Client: The target is a thioesterase from Sphingomonadaceae, with this sequence: MGLKDDPARLLRDRYPMRFTTRILYSDMDAFRHLNNGATGRYLEEGRADLNMTVFGEDCMIDPPGGLQLLFATVTIDFIKQAHYPGTVEIATGLTRIGGSSYIIAQAAFQHDVCFALGEAVMVKAIDGRPKALTDDEKARMEGLSIG

The starting design is a 94-residue minibinder: SKAELKRRLERLVNRAKDVALREAGGDEELKERRARAAALLAHAAQKSLDKDASRERIKKIARAFLELVLGEGHPKAEEFLEEIVDLVEEIQKQ

This is the structural model for those sequences.
């Protein structure tokens, strides 16, 4: 049971946030394919964009009031290979909004072909303890849902 | 028609975007953030239509993204908000 078993995850237009990057020469593996670590880094950039949209630009650099966005788990399903040279588009949104947790869903595309899917479980915390999402945070997250 | 109303909604979001970009002046990074926020507002409005969301829910979500587009406390925010919510509701009735 992988992430690709949900057909909605493969639909670029379901994801509200987009990030496009050029594949760097240093991102290749020995077989001239995009290495898995580079895919992970691109997905991480997309998650940062989502978190800054929900919690504010300072949430990553100078979080107010002891705010922490804890990274609990990540799943990456590698579906196909991506190739240098070229570009990658990372699509990011949400699949679940909990009381203090949320699940970020992502898809990576090259030439309109999805080559990887991501899912990350995040927890909002204040001073190390989970803290409920505010109504404003939930409203932003709902607008960022893929489903 | 429903298609005409959706085009009006798109133009309305673009009007808010134009205000926000004009006020950003020469700050290209702020312009990029505000343009992205406007795209997210448009997405959120379409999502509300797909889910047949209540007026109160549409208003809460739209307000959240309008604050990203225009900045907190913008004098035109309530006017844009009411127009967006009214259009979304009118589209829902078609």
């Amino acid at each position: 049971m992988g992430l690709k078993d949900d057909p909605a995850r493969l639909l670029r237009d379901r994801y509200p946030m987009r990030f496009t990057t050029r594949i760097l020469y240093s991102d290749m593996d020995a077989f001239r394919h995009l290495n898995n670590g580079a895919t992970g880094r691109y997905l991480e950039e997309g998650r940062a964009d989502l978190n800054m949209t929900v919690f504010g630009e300072d949430c990553m650099i100078d979080p107010p009031g002891g705010l922490q966005l804890l990274f609990a788990t990540v799943t990456i399903d590698f579906i196909k290979q991506a190739h240098y040279p070229g570009t990658v588009e990372i699509a990011t949104g949400l699949t679940r909004i909990g009381g203090s947790s949320y699940i970020i869903a992502q898809a990576a595309f090259q030439h309109d072909v999805c080559f990887a899917l991501g899912e990350a479980v995040m927890v909002k915390a204040i001073d190390g303890r989970p803290k409920a999402l505010t109504d404003d945070e939930k409203a932003r997250m709902e607008g960022l849902s893929i489903g | 028609s429903k298609a005409e109303l959706k085009r009006r909604l798109e133009r309305l979001v673009n009007r808010a975007k134009d205000v926000a970009l004009r006020e950003a002046g020469g700050d290209e990074e702020l312009k990029e953030r505000r343009a992205r926020a406007a795209a997210l507002l448009a997405h959120a409005a379409q999502k509300s239509l797909d889910k047949d969301a209540s007026r109160e829910r549409i208003k809460k979500i739209a307000r959240a993204f309008l604050e990203l587009v225009l900045g907190e406390g913008h004098p035109k925010a309530e006017e844009f908000l009411e127009e967006i919510v009214d259009l979304v509701e009118e589209i829902q009735k078609q």

Where does it sit?

Consultant: The site includes the target helix from Asp135 to Leu144, the tail from Ser145 to Gly147, the stretch from Arg14 to Met17, and the helical residues Thr53 and Glu57. All structures and outcomes here come from calculation, with nothing measured experimentally.

Client: The first step changes binder arginine 33 to phenylalanine and lysine 51 to histidine. What happens?

Consultant: Arg33, on helix 2, forms a salt bridge with target Glu57, while Lys51, in a loop, grazes target Gly147. Computed binding goes down sharply, and no reliable pose emerges. Losing the salt bridge may matter, but the substitutions cannot be judged separately.

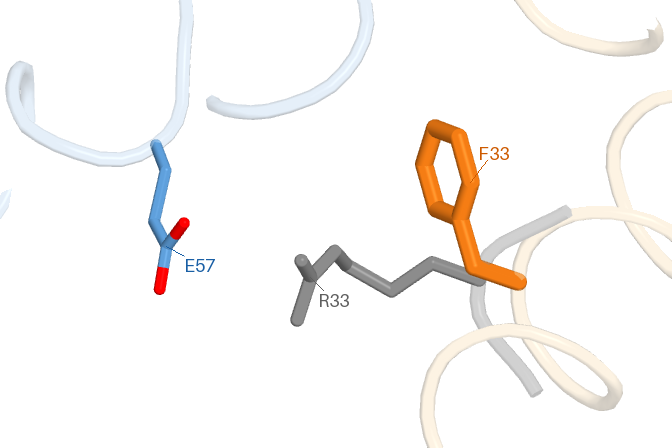
Arginine 33 to phenylalanine near target Glu57, with the old side chain gray, the new one orange and target residues blue. Each close-up shows one of several predicted models, with close polar atoms joined by dashes; only those that persist from model to model count as bonds in the text.

Client: What about lysine 60 to histidine?

Consultant: Lys60, on helix 3, rests against target Ala139. The calculation strongly disfavors the change, leaving the binder's placement uncertain. Histidine is shorter and mostly neutral, so it may suit the nearby target aspartates less well.

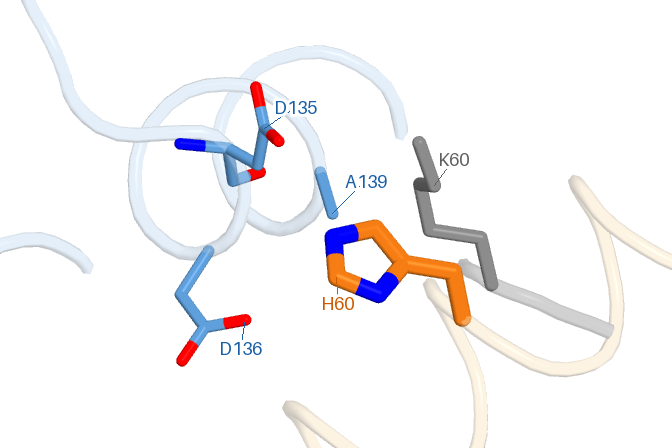
Lysine 60 to histidine, with target Asp135, Asp136 and Ala139.

Client: And lysine 47 to arginine?

Consultant: Lys47, on helix 2, only brushes target Ser145, Ile146 and Gly147. Predicted affinity rises, making this the incumbent, the design that further substitutions build on. Arg47 lies near the like-charged target Arg14, so the contacts do not explain the gain.

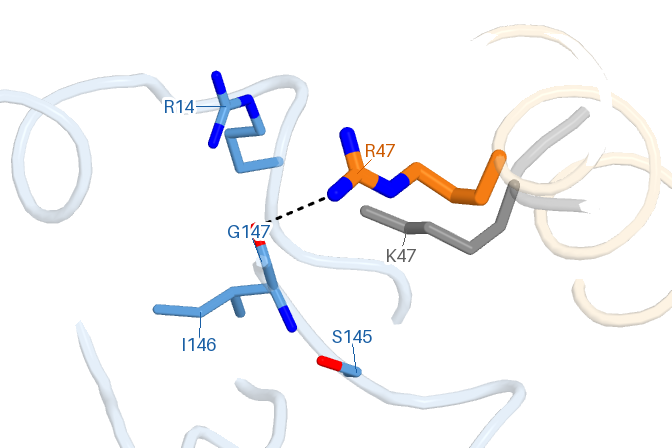
Lysine 47 to arginine, with target Arg14 and Ser145 to Gly147.

Client: How do alanine 53 to phenylalanine and alanine 64 to phenylalanine fare?

Consultant: Ala53, in a loop, has no lasting target contact, and Ala64, on helix 3, touches target Ala139. The pair comes out far ahead in the prediction and joins Arg47 in the incumbent. Phe53 lies against target Glu142, and Phe64 against target Thr53 and Arg140. The rings probably cover the nonpolar parts of these side chains, beyond alanine's reach, though neither can take the credit alone.

Elsewhere, binder His43 gains a hydrogen bond to the target's Ser145 backbone, Ala44 meets target Gly143, and Arg57 pairs with target Asp135. Binder Arg33 and Leu68 lose their packing against target Glu57 and Arg140, respectively.

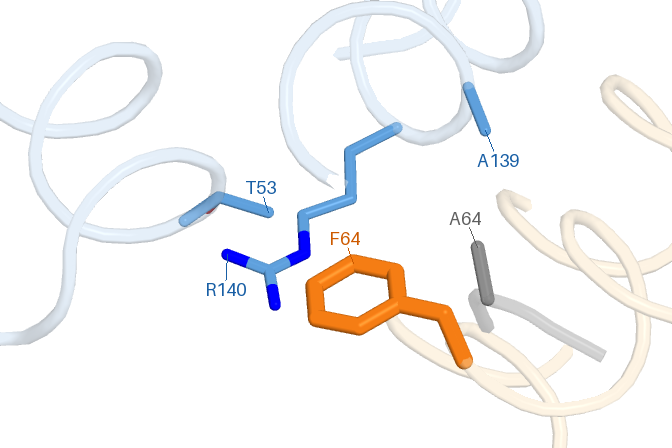
Alanine 64 to phenylalanine, with target Thr53, Ala139 and Arg140.

Client: What of alanine 44 to leucine, arginine 47 to lysine and isoleucine 61 to leucine?

Consultant: Ala44, on helix 2, touches target Gly143, and Ile61, on helix 3, touches target Ala139. Arg47 now rests on target Ser145 and hydrogen-bonds to the target's Ile146 backbone. Predicted affinity falls steeply, without a dependable pose. Leucine may be too bulky at 44, but this step does not isolate it.

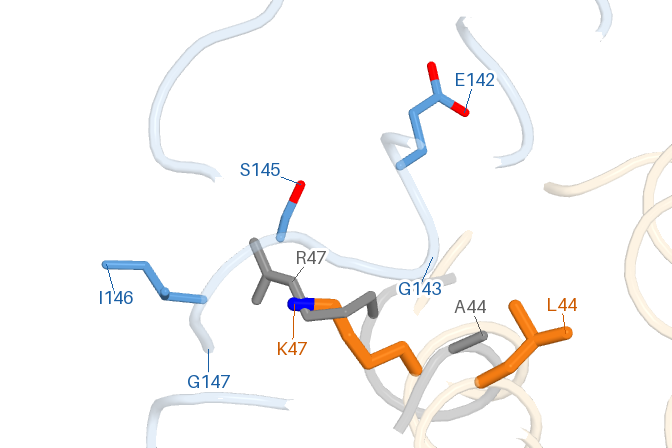
Arginine 47 to lysine and alanine 44 to leucine, with target Glu142, Gly143 and Ser145 to Gly147.

Client: And aspartate 50 to glutamate?

Consultant: Asp50, on helix 2, makes no persistent target contact. Computed binding is essentially unchanged, and the incumbent stays. Glu50 keeps the charge and does not engage the target either, which is probably why.

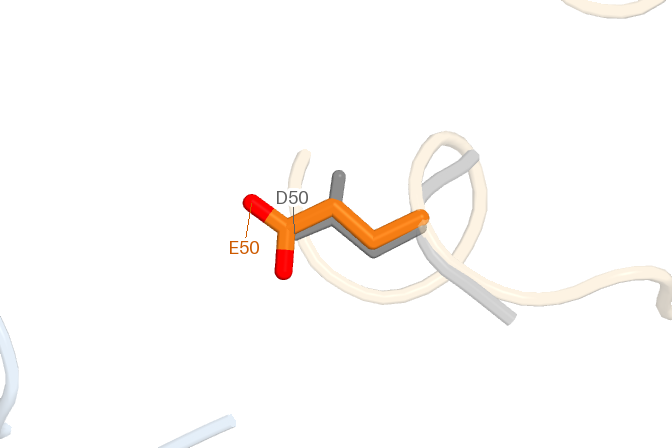
Aspartate 50 to glutamate, with no target residue near enough to draw.

Client: What about arginine 47 to lysine, lysine 60 to histidine and phenylalanine 64 to glutamine?

Consultant: Arg47 holds the target's tail, and Phe64 covers target Thr53 and Arg140. Lys60 now forms salt bridges with target Asp135 and Asp136, besides touching Ala139. The variant comes out behind in the prediction.

Lys47 keeps the backbone hydrogen bond, His60 hydrogen-bonds to those aspartates, and Gln64 hydrogen-bonds to target Arg140 but leaves Thr53. The new hydrogen bonds apparently do not make up for the lost salt bridges and aromatic packing.

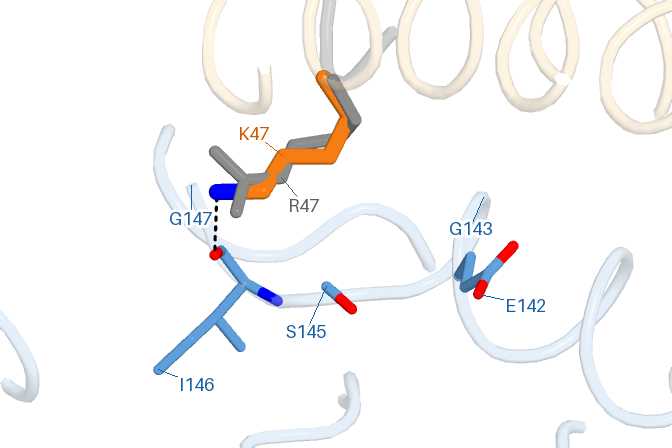
Arginine 47 to lysine, with target Glu142, Gly143 and Ser145 to Gly147.

Client: How does leucine 40 to isoleucine do?

Consultant: Leu40, on helix 2, nestles against target Pro16 and Met17. Computed binding goes down. Ile40 keeps Met17 but loses Pro16, suggesting that shape matters here as well as hydrophobicity. New contacts from binder Arg36 to target Asp49 and from Lys60 to target Asp136 do not compensate.

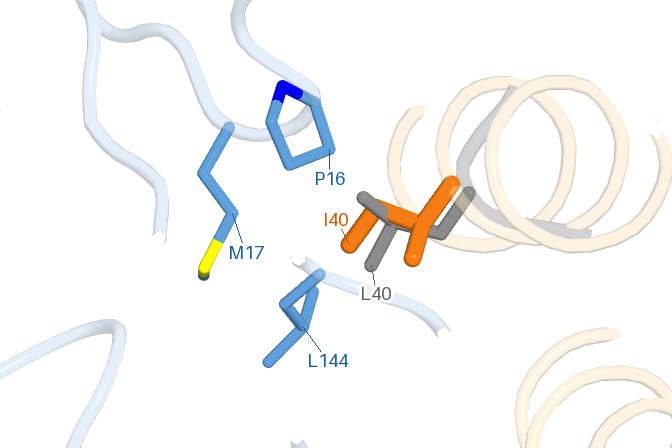
Leucine 40 to isoleucine, with target Pro16, Met17 and Leu144.

Client: And alanine 44 to lysine, arginine 47 to leucine and isoleucine 61 to lysine?

Consultant: The old residues meet the target's Gly143, tail and Ala139, respectively. This set is heavily disfavored by the calculation, and its pose is unresolved. Long, charged lysines may crowd the target helix, while leucine's side chain cannot hydrogen-bond to the tail.

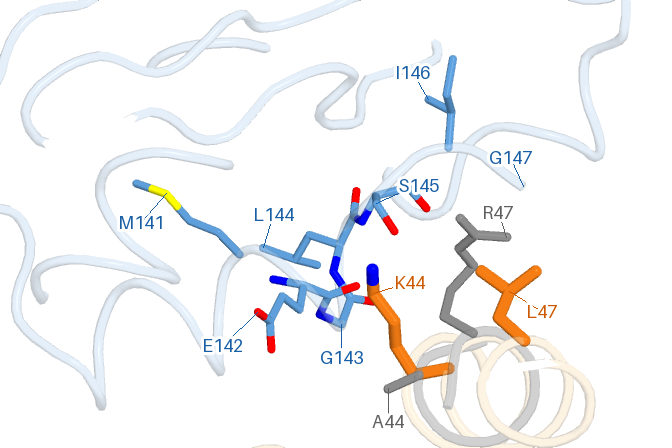
Arginine 47 to leucine and alanine 44 to lysine, laid onto the earlier design's pose, with target Met141 to Gly147.

Client: What happens with arginine 47 to lysine, isoleucine 61 to alanine and phenylalanine 64 to alanine?

Consultant: Arg47 contacts the target's tail, Ile61 its Ala139, and Phe64 its Thr53 and Arg140. Predicted affinity falls a long way, with no trustworthy placement. The alanines plausibly strip too much packing surface from helix 3.

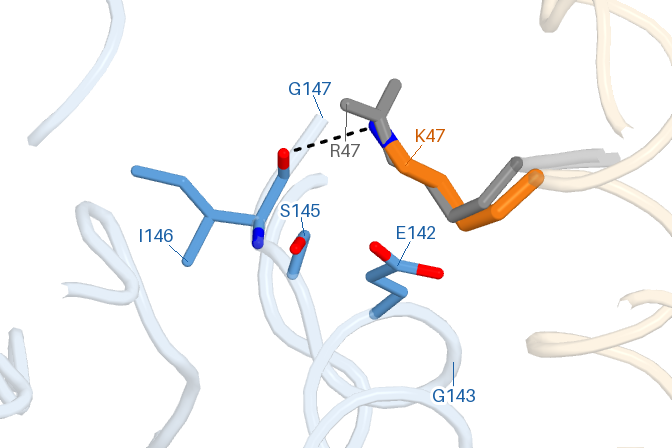
Arginine 47 to lysine beside target Glu142, Gly143 and Ser145 to Gly147.

Client: And isoleucine 61 to arginine alone?

Consultant: Ile61 sits against target Ala139. The variant comes out far behind in the prediction. Arg61 reaches target Gly143 and forms a salt bridge with Glu142, and binder His43 gains target Leu144, but Phe53 loses its contact with target Glu142. The salt bridge seems to displace more useful packing.

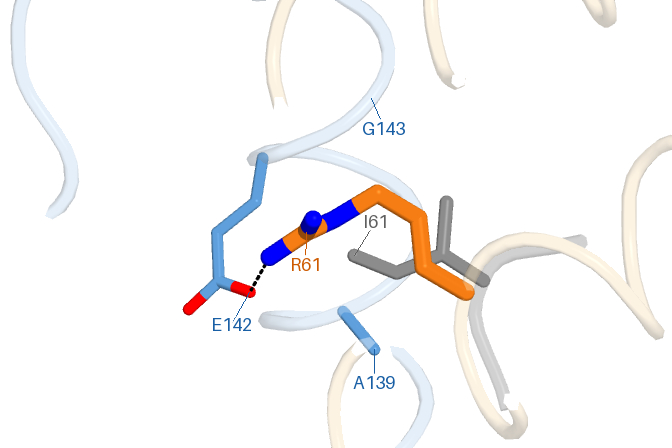
Isoleucine 61 to arginine, with target Ala139, Glu142 and Gly143.

Client: What about arginine 57 to valine with phenylalanine 65 to arginine?

Consultant: Both are on helix 3. Arg57 forms salt bridges with target Asp135 and Glu142 and touches Ala139, while Phe65 covers target Gly143 and Leu144. Computed binding goes down greatly, and no clear pose remains. Either removing the charge pairs or putting charge on a nonpolar patch could be responsible.

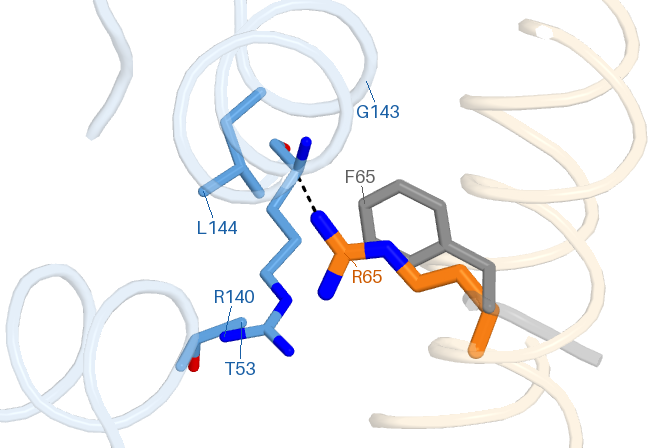
Phenylalanine 65 to arginine, with target Thr53, Arg140, Gly143 and Leu144.

Client: How about histidine 43 to valine?

Consultant: His43, on helix 2, leans on target Pro16 and hydrogen-bonds to the target's Ser145 backbone. Predicted affinity falls sharply. Val43 still touches Pro16 but cannot make that bond, which likely accounts for the loss, even though binder Arg47 gains bonds to the target backbone at Arg14 and Ser145.

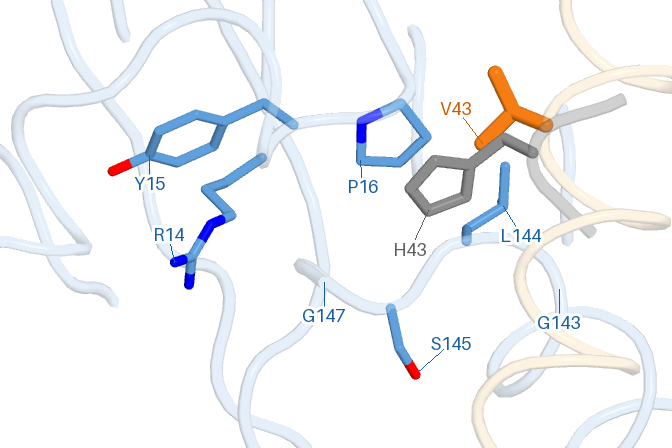
Histidine 43 to valine, with target residues including Arg14, Pro16 and Ser145.

Client: And phenylalanine 64 to glutamine by itself?

Consultant: Phe64 lies across target Thr53 and Arg140. The substitution is strongly disfavored by the calculation. Gln64 hydrogen-bonds to target Asp136 and Arg140 but leaves Thr53. Binder Phe53 also loses target Glu142, and Arg57 loses target Asp135 and Ala139, so the ring may help seat its neighbors.

The earlier step combining Gln64 with Lys47 and His60 costs less, although Gln64 and His60 each fare very badly alone. Their effects seem to depend on context.

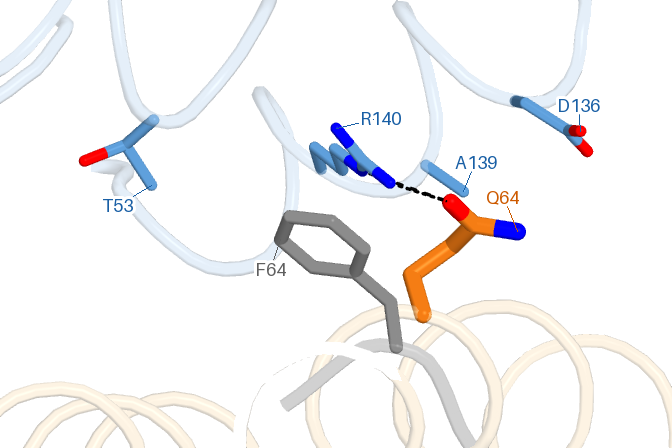
Phenylalanine 64 to glutamine, with target Thr53, Asp136, Ala139 and Arg140.

Client: What of leucine 40 to isoleucine, arginine 57 to lysine and phenylalanine 65 to glutamate?

Consultant: Leu40 touches target Pro16 and Met17, Arg57 pairs with target Asp135 and Glu142, and Phe65 covers target Gly143 and Leu144. The prediction puts this far behind, with no settled pose. Ile40 is already unfavorable alone, and glutamate against a nonpolar surface probably adds to the cost.

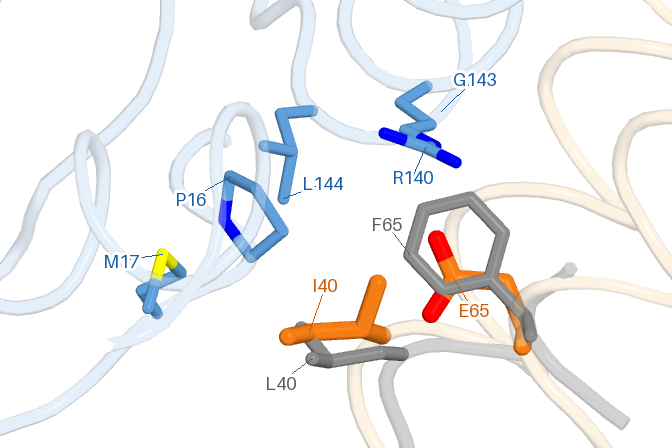
Leucine 40 to isoleucine and phenylalanine 65 to glutamate, with target Pro16, Met17, Arg140, Gly143 and Leu144.

Client: And alanine 44 to serine, aspartate 50 to glutamate and glutamine 92 to lysine?

Consultant: Ala44 touches target Gly143, while Asp50 and Gln92, the latter on helix 4, have no stable target contact. Computed binding goes up, and all three substitutions enter the incumbent. Ser44 stays against Gly143, Glu50 and Lys92 remain unengaged, and Arg47 gains a hydrogen bond to the target's Ser145 backbone. That bond may help, but no single substitution can be credited.

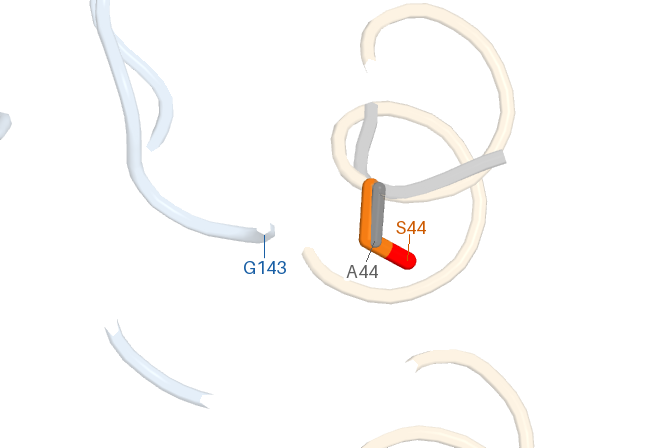
Alanine 44 to serine, with target Gly143.

Client: Which design is best overall?

Consultant: This incumbent, which carries Ser44, Arg47, Glu50, Phe53, Phe64 and Lys92. Its predicted affinity is far above the start's, and its interface is modelled with confidence. Its sequence is: SKAELKRRLERLVNRAKDVALREAGGDEELKERRARAAALLAHSAQRSLEKDFSRERIKKIARFFLELVLGEGHPKAEEFLEEIVDLVEEIKKQ

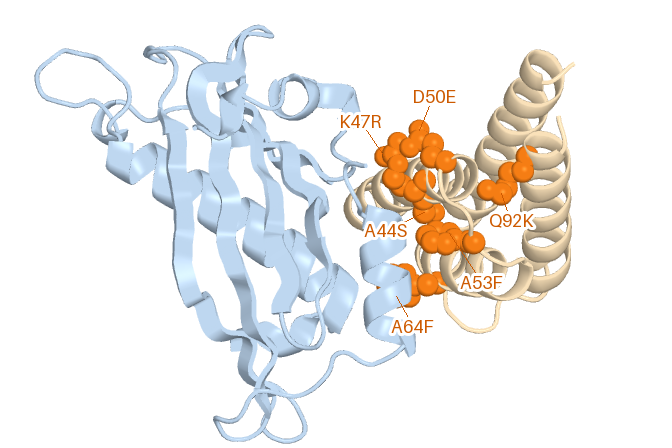
The final complex, with the target pale blue, the binder pale orange and side chains that differ from the start as orange spheres.

Client: So what does this target want from a binder?

Consultant: The predictions favor nonpolar packing along the target helix: Phe53 on its Glu142, Ile61 on its Ala139, Phe64 on its Arg140 and nearby Thr53, and Phe65 on its Arg140, Gly143 and Leu144. They also favor long, positive side chains, Arg57 and Lys60, facing the acidic patch of target Asp135, Asp136 and Glu142.

On binder helix 2, they favor leucine at 40 against target Pro16 and Met17, a small residue at 44 opposite target Gly143, and His43 and Arg47 as hydrogen-bond partners for the backbone of the target's tail.

They disfavor trading the ring at 64 for hydrogen bonds, putting charge at 61, and using isoleucine at 40 or valine at 43. Bulk at 44 and charge at 65 also look worth avoiding, though that evidence comes only from combined substitutions.